The target is a DUF5655 domain-containing protein.

Target sequence: MQEPAGPEDLLRGFPDSLAIYREVKQAVDEIGEASVRTAKSQVAFRRRRGFAYVWRPGQYVASDVPLVLSLALPHEIHSERFKEVVHPSPGAWMHHLELRGPRGVDEEVRGWLAEAWAAAG

Starting minibinder sequence: MSEKELKEKLKKLFEKLLELAEKNEELEYKELYLKYIRSAIEKIEKGKFDDTDRPPAEYALNEVKREAKDNKEIKKVIKEMLKVIGELESL

Here is the predicted structure of the unmutated complex.
């Protein structure tokens, strides 16, 4: 069994998820340099550390959400859009945003991606 | 604690959670959670648990915690697991 060649290979067969991933990738590219780590089931956008992660929740929990965007920051972002905000240690805040379509990657999300990117460098 | 020590601690906590979840009768999506927990243990054993695995773990653990809201043992284990994940994130 071969690992995916990249994020688009990983999301082959999940067109709604792929469409959302492409919007996230474009948003990150517009912000600045980042490397992309494609694991068997998840994608990480990284600088010195990972700052944004995309993945399909249905492989782990009962969910019909096509893609979750998880944003790592040293502080909390306050928004009702986040399904879950986890603060397991003083300097680590993870924000889980459920995305149901490419339009969910709007200017607010792009702003959050930029904050996460800046904090990761 | 080192990254290796934190991952070993996390594996042991996943093993404890697996035991507790198997006995719990309130989990609506029990078999899905057990499958995930077993997968996470395997990834740690194989040295393949990295930063890409932490966000799904956080999300899934919170789903398990919500479904097992009357089970204090599960909640306590999950609270400690989320702390370890945060420590890994902070390295």
């Amino acid at each position: 069994m071969q690992e995916p060649a990249g994020p688009e290979d990983l999301l082959r067969g999940f067109p709604d998820s792929l469409a959302i991933y492409r919007e996230v990738k474009q948003a990150v590219d517009e912000i600045g340099e980042a490397s992309v780590r494609t694991a068997k089931s998840q994608v990480a956008f990284r600088r010195r550390r990972g700052f944004a992660y995309v993945w399909r929740p249905g492989q782990y929990v009962a969910s019909d959400v096509p893609l979750v965007l998880s944003l790592a920051l040293p502080h909390e972002i306050h928004s009702e859009r986040f399904k879950e905000v986890v603060h397991p240690s003083p300097g680590a805040w993870m924000h889980h945003l459920e995305l149901r379509g490419p339009r969910g990657v709007d200017e607010e999300v792009r702003g959050w991606l930029a904050e996460a990117w800046a904090a990761a460098g | 604690m080192s990254e290796k020590e934190l991952k070993e601690k996390l594996k042991k906590l996943f093993e404890k959670l697996l035991e507790l979840a198997e006995k719990n009768e309130e989990l609506e999506y029990k078999e899905l959670y057990l499958k995930y927990i077993r997968s996470a243990i395997e990834k740690i054993e194989k040295g393949k648990f990295d930063d890409t695995d932490r966000p799904p773990a956080e999300y899934a653990l919170n789903e398990v915690k919500r479904e097992a809201k009357d089970n204090k043992e599960i909640k306590k284990v999950i609270k400690e697991m989320l702390k370890v994940i945060g420590e890994l994130e902070s390295l």

Every structure and binding outcome described here is a computational prediction, not a measurement.

## Candidate 1

Swapping Tyr59 to Phe, in helix 3 of the binder, is predicted to be neutral. The ring still lies against the target's Trp55, Val61, Lys83 and His96, but loses touch with Pro57 and Val68 and can no longer hydrogen-bond to Glu98. The hydroxyl therefore seems to add little. The starting design remains the running best.

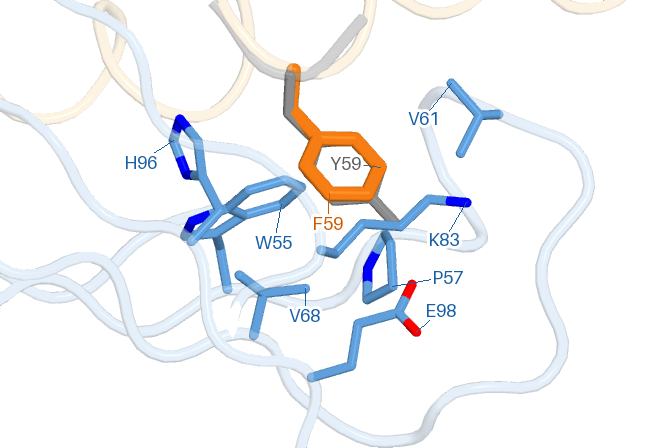
Tyr59 to Phe, with the old side chain gray, the new one orange, and target residues including Trp55, Val61 and Glu98 blue. In every panel, a dashed line is a polar contact in that particular model; the description keeps to bonds found in a majority of the models.

## Candidate 2

Thr52 to Ile and Tyr59 to Leu in helix 3, with Lys83 to Glu in helix 4, make predicted binding much weaker. No reliable complex emerges, so only the old contacts offer clues. Binder Thr52 hydrogen-bonds to target Gln42, which an isoleucine side chain cannot do, but the blame cannot be pinned on one swap.

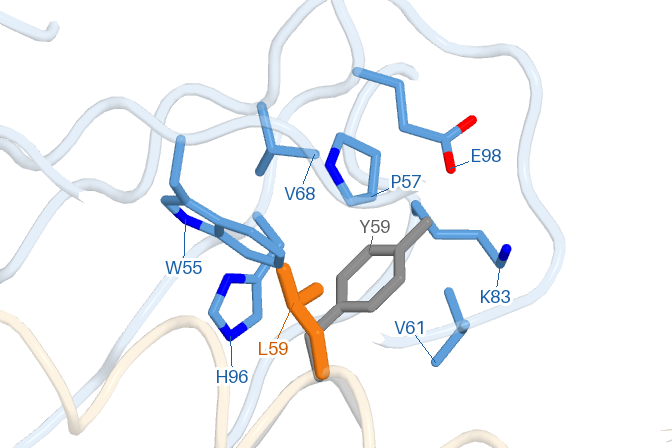
Tyr59 to Leu, overlaid on the earlier pose near target Trp55, Val61 and His96.

## Candidate 3

Pro56 to Ala, in helix 3, is predicted to be deleterious. Proline nestles among the target's Gln42, Trp55 and Tyr60, whereas alanine reaches only Trp55, and nearby binder Thr52 rearranges its contacts. The proline ring probably fills a space that a methyl group cannot.

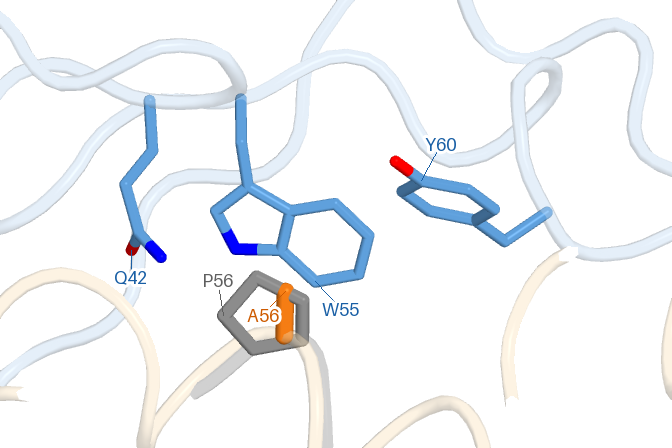
Pro56 to Ala beside target Gln42, Trp55 and Tyr60.

## Candidate 4

With Asp51 to Glu and Tyr59 to Phe in helix 3, and Glu89 to Met in helix 4, predicted binding is about the same. The binder shifts, yet its Glu51 keeps the salt bridge to target Arg46 and the hydrogen bond to Tyr53, suggesting that either acid can serve. Binder Met89 gives up the glutamate's contacts with target Arg49 and Ala92. None of these swaps is kept.

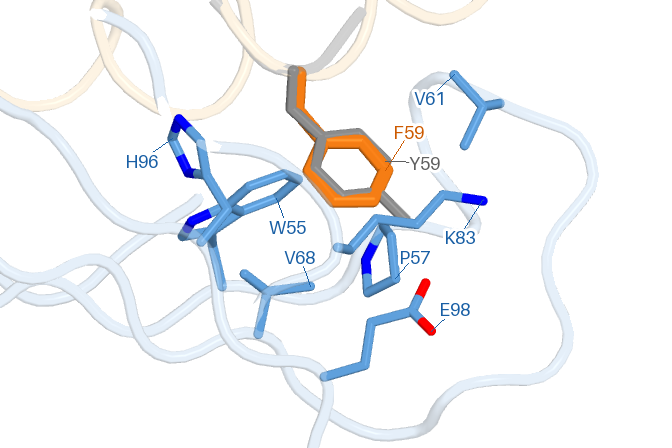
Tyr59 to Phe among target Trp55, Val61, Val68 and His96.

## Candidate 5

This candidate combines Tyr33 to Ile in helix 2, Asp50 to Lys in the following loop, and Glu87 to Asp in helix 4. Predicted binding is weaker. Binder position 33 loses target Val61, and position 50 loses its salt bridge to target Arg37; position 87 has no lasting contact either way. Putting a positive charge near an arginine is a plausible cost, though the missing aromatic ring may also matter.

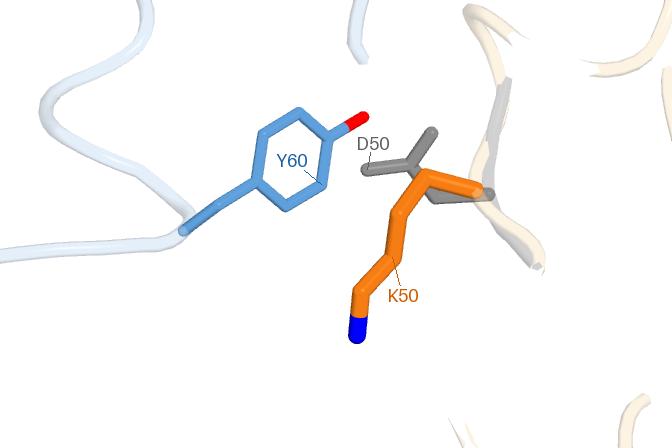
Asp50 to Lys, with the old binder overlaid on the new pose and target Tyr60 drawn.

## Candidate 6

Lys48 to Glu and Asp50 to Glu, in the loop before helix 3, join Tyr59 to Phe, and predicted binding is stronger. The longer Glu50 forms salt bridges with both Arg37 and Arg46 of the target, despite approaching its like-charged Glu3. Binder Glu48 just reaches target Lys40. Because Phe59 is neutral alone, the gain likely comes from the loop, whose acids complement this basic patch. All three swaps enter the running best.

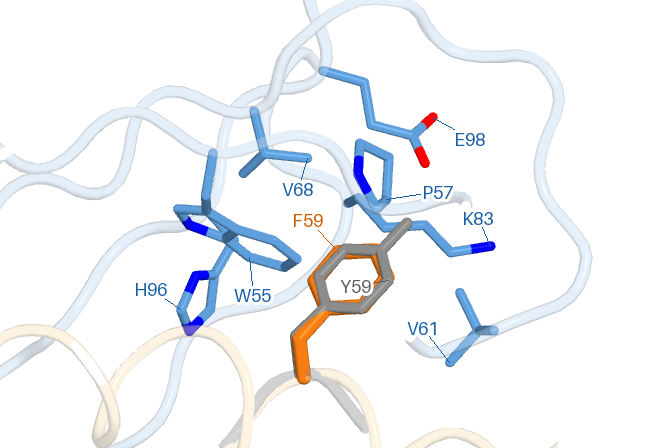
Tyr59 to Phe with target Trp55, Val61, Lys83 and His96.

## Candidate 7

Glu48 to Trp in the loop, with Asp53 to Thr and Glu58 to Val in helix 3, is predicted to be strongly deleterious. The binder can no longer be placed with confidence. In the running best, its Glu58 rests on target Val86 and Met94 and hydrogen-bonds to His96. Valine cannot make that bond, and tryptophan removes the acid near target Lys40; either loss could contribute.

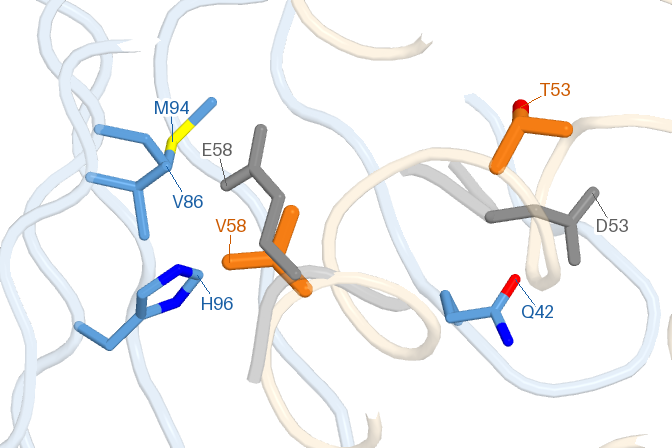
Glu58 to Val and Asp53 to Thr, overlaid on the earlier pose with target Gln42, Val86, Met94 and His96.

## Candidate 8

Arg54 to Leu and Phe59 to Ile in helix 3, with Glu89 to Trp in helix 4, are predicted to be beneficial. Binder position 89 trades a backbone hydrogen bond to target Arg49 for packing against Tyr53 and Met94. Binder Ile59 keeps target Trp55, Val61 and His96 and exchanges Lys83 for Glu84, while binder position 54 loses a marginal contact. Covering nonpolar surface with the broad tryptophan ring is an attractive explanation, though it is not tested alone. The running best takes all three swaps.

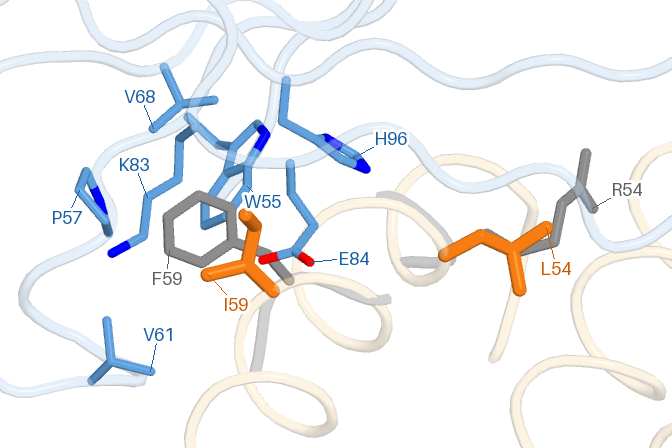
Phe59 to Ile and Arg54 to Leu, with target Trp55, Val61, Glu84 and His96.

## Candidate 9

The single swap Leu32 to Thr, in helix 2, makes predicted binding much weaker. Leucine sits against the target's Tyr60, Val61 and Ala62; with threonine, no dependable binding arrangement is found. A shorter, more polar side chain probably fails to cover this hydrophobic patch, marking binder Leu32 as a likely anchor.

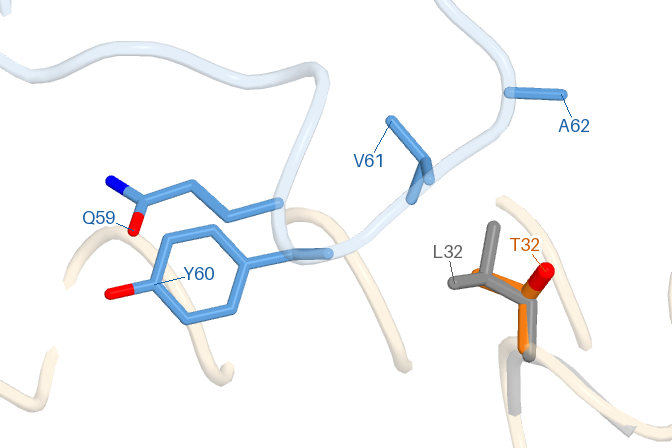
Leu32 to Thr, overlaid on the earlier pose beside target Gln59, Tyr60, Val61 and Ala62.

## Candidate 10

Leu82 to Phe, in helix 4, makes predicted binding stronger. Leucine only grazes target Pro88, and phenylalanine grazes Val86 as well. Elsewhere, binder Asn62 gains a hydrogen bond to target Glu84, and binder Trp89 reaches target Ala92. Such light direct contact hardly explains the gain, so the larger ring may help by settling neighbouring parts of the interface. Phe82 joins the running best.

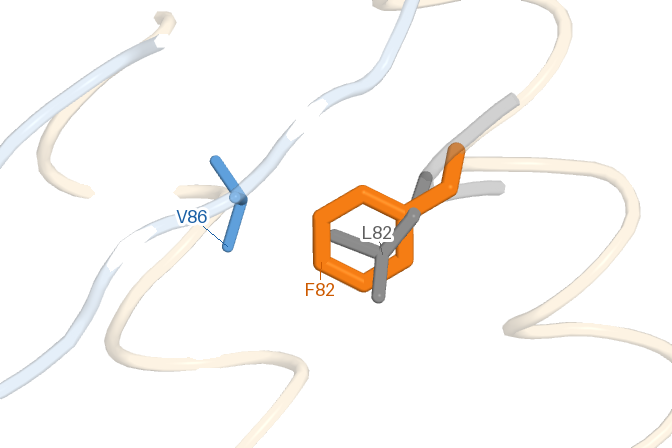
Leu82 to Phe near target Val86.

## Candidate 11

Tyr29 to Val in the loop before helix 2, Leu32 to Tyr and Asp51 to Trp are together predicted to be strongly deleterious. The complex becomes too uncertain to read. Tryptophan removes the acid that pairs with target Arg46, while the other swaps alter side chains resting on target Ala62, so both charged and nonpolar contacts may suffer.

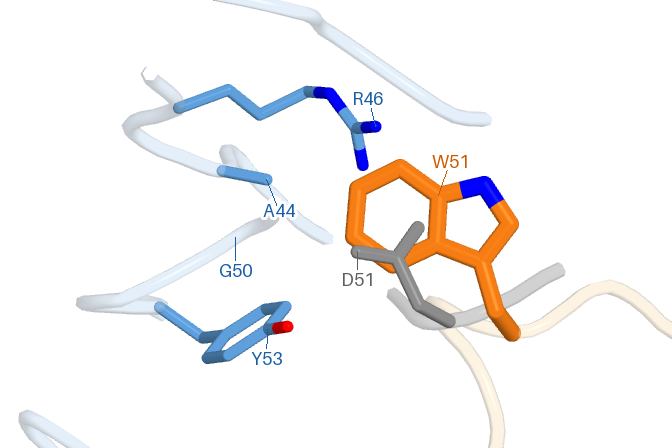
Asp51 to Trp with target Ala44, Arg46, Gly50 and Tyr53.

## Candidate 12

With Glu48 to Tyr, Asp53 to Arg and, in helix 4, Gly86 to Met, predicted binding is far weaker. There is no trustworthy placement of the binder. In the running best, its Glu48 now forms a salt bridge with target Lys40, and its Asp53 hydrogen-bonds to target Gln42. Losing those acids may hurt, and methionine may crowd target Pro88 and Ser89.

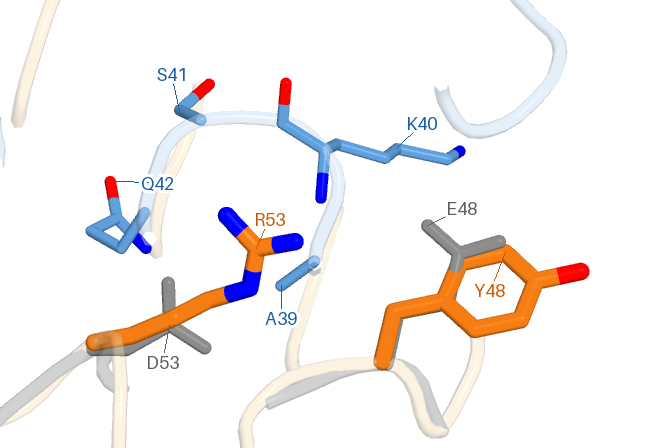
Asp53 to Arg and Glu48 to Tyr, overlaid on the earlier pose with target Ala39, Lys40, Ser41 and Gln42.

## Candidate 13

Pro56 to Ala, Phe82 to Val and Gly86 to Glu make predicted binding much weaker. The binder sits differently: its Ala56 meets target Pro88 instead of Gln42, Trp55 and Tyr60, and binder positions 82 and 86 lose their light contacts. This agrees with the single swaps favoring Pro56 and Phe82, although Glu86 may add its own cost.

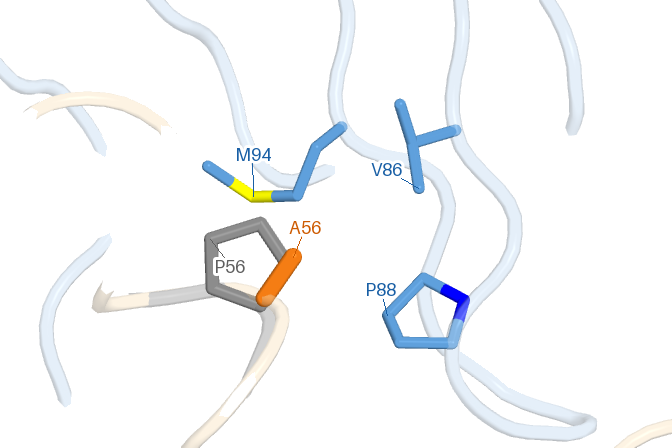
Pro56 to Ala, with the old binder overlaid on the new pose near target Val86, Pro88 and Met94.

## Candidate 14

Tyr33 to Phe, Tyr36 to Phe and Lys43 to Arg, all in helix 2, are predicted to be deleterious. Binder Phe36 stays on target Tyr60, but Phe33 leaves target Val61, and Arg43 only brushes target Lys40. The salt bridge between that lysine and binder Glu48 disappears, as does the contact of binder Leu32 with target Ala62. Even conservative swaps can apparently disturb their neighbours.

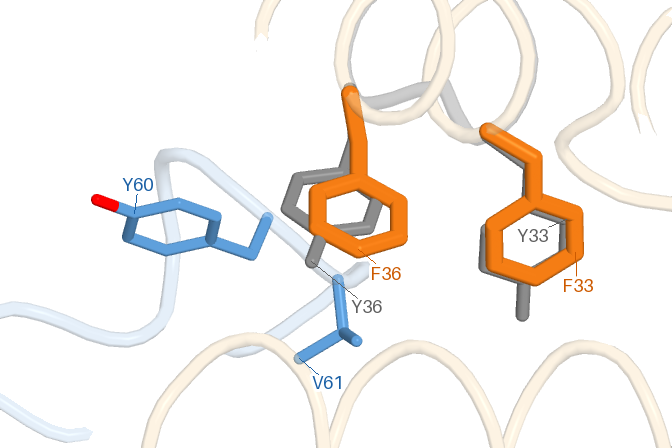
Tyr33 to Phe and Tyr36 to Phe beside target Tyr60 and Val61.

## Candidate 15

Here the swaps are Leu32 to Met, Glu48 to Tyr and Glu58 to Met, and predicted binding is far weaker. Both methionines keep their predecessors' packing partners. However, Met58 lacks the hydrogen bond to target His96, and Tyr48 leans on target Lys40 without a salt bridge. Touching the same residues seems insufficient, perhaps because the polar pairings are gone or because flexible methionine fits less snugly.

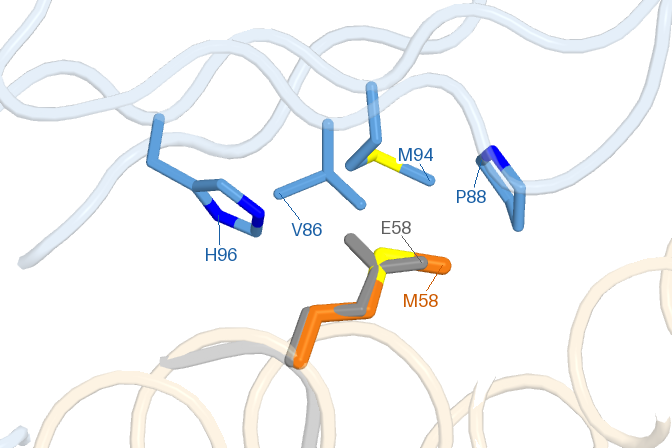
Glu58 to Met with target Val86, Pro88, Met94 and His96.

## Candidate 16

Tyr29 to Gly, Asp51 to Trp and, at the end of helix 4, Ser90 to His are predicted to be strongly deleterious. No convincing complex forms. The original side chains engage target Ala62, Arg46 and Ser89, respectively. Trp51 also appears in candidate 11, which casts suspicion on replacing this acid with bulk, but both candidates remove binder Tyr29 too.

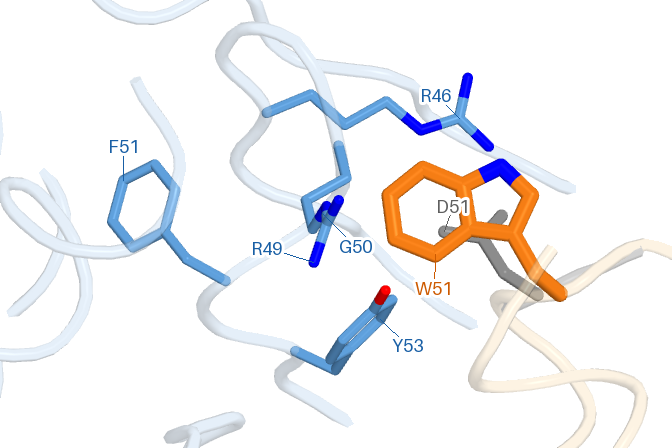
Asp51 to Trp, overlaid on the earlier pose near target Arg46, Arg49 and Tyr53.

## Candidate 17

Leu32 to Tyr, Glu48 to Asp and Glu58 to Asp leave predicted binding much weaker. Binder Tyr32 loses target Tyr60. The shortened acids keep their bonds to target Lys40 and His96, but Asp58 no longer reaches target Met94, and binder Glu50 loses its salt bridge to target Arg46. Since charge is unchanged, side-chain shape and reach are the likely causes.

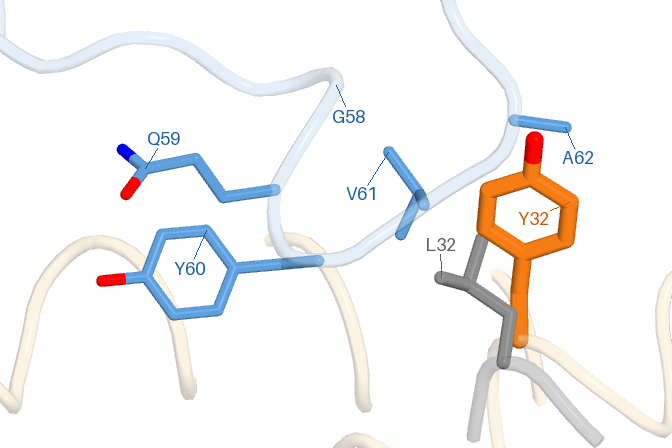
Leu32 to Tyr beside target Tyr60, Val61 and Ala62.

## Candidate 18

Asp53 to Leu and Pro55 to Val in helix 3, with Phe82 to Leu, are predicted to be strongly deleterious. The binder's position becomes uncertain. Its Pro55 normally fits against target Tyr53, Trp55 and Ser70, where branched valine may sit poorly. The other swaps remove a hydrogen-bond partner for target Gln42 and undo candidate 10, so the cause may be shared.

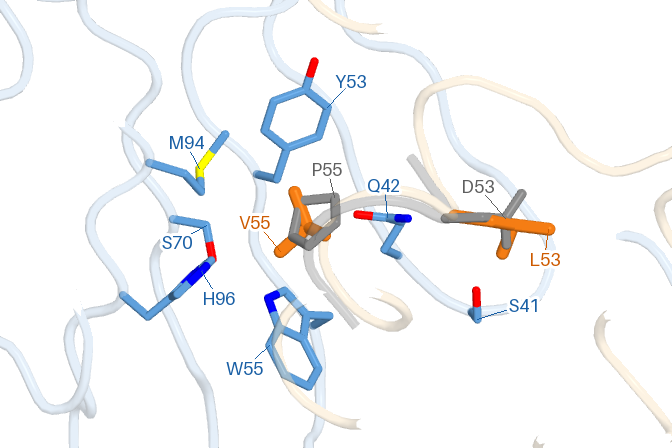
Pro55 to Val and Asp53 to Leu, overlaid on the earlier pose with target Gln42, Tyr53, Trp55 and Ser70.

## What the predictions favor

Candidate 10 is the best design overall, with predicted binding far stronger than at the start and a confidently modelled interface. It carries Lys48 to Glu, Asp50 to Glu, Arg54 to Leu, Tyr59 to Ile, Leu82 to Phe and Glu89 to Trp.

Final sequence: MSEKELKEKLKKLFEKLLELAEKNEELEYKELYLKYIRSAIEKIEKGEFEDTDLPPAEIALNEVKREAKDNKEIKKVIKEMFKVIGELWSL

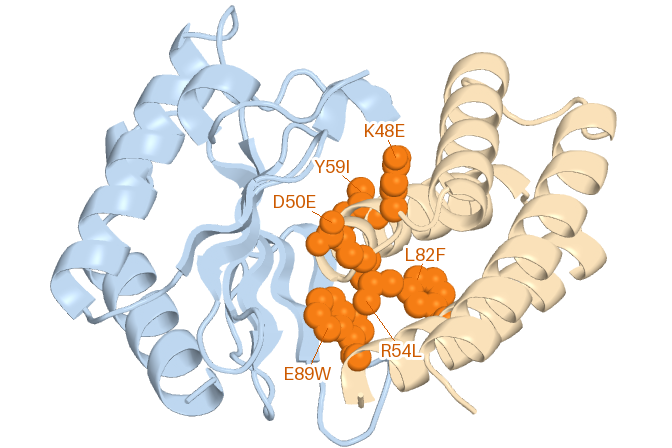
The final complex, with the target pale blue, the binder pale orange, and side chains that differ from the start as orange spheres.

The predictions favor a closely fitted nonpolar centre. Binder Leu32 and Pro56, each supported by a single swap, cover the surface around target Trp55, Tyr60 and Val61, accompanied by binder Pro55 and tyrosines 29, 33 and 36. Binder position 59 accepts Tyr, Phe or Ile. In helix 4, Phe82 is favored on its own evidence, and Trp89, against target Tyr53 and Met94, as part of a group.

Around this centre, the predictions favor acids of suitable length: binder Glu48, Glu50 and Asp or Glu at 51 facing target Lys40, Arg37 and Arg46, with binder Asp53 and Glu58 hydrogen-bonding to target Gln42 and His96. These preferences come from combined swaps and are individually less certain. The changes to avoid are replacing Leu32, trimming Pro56, and exchanging the interface acids for basic or hydrophobic side chains.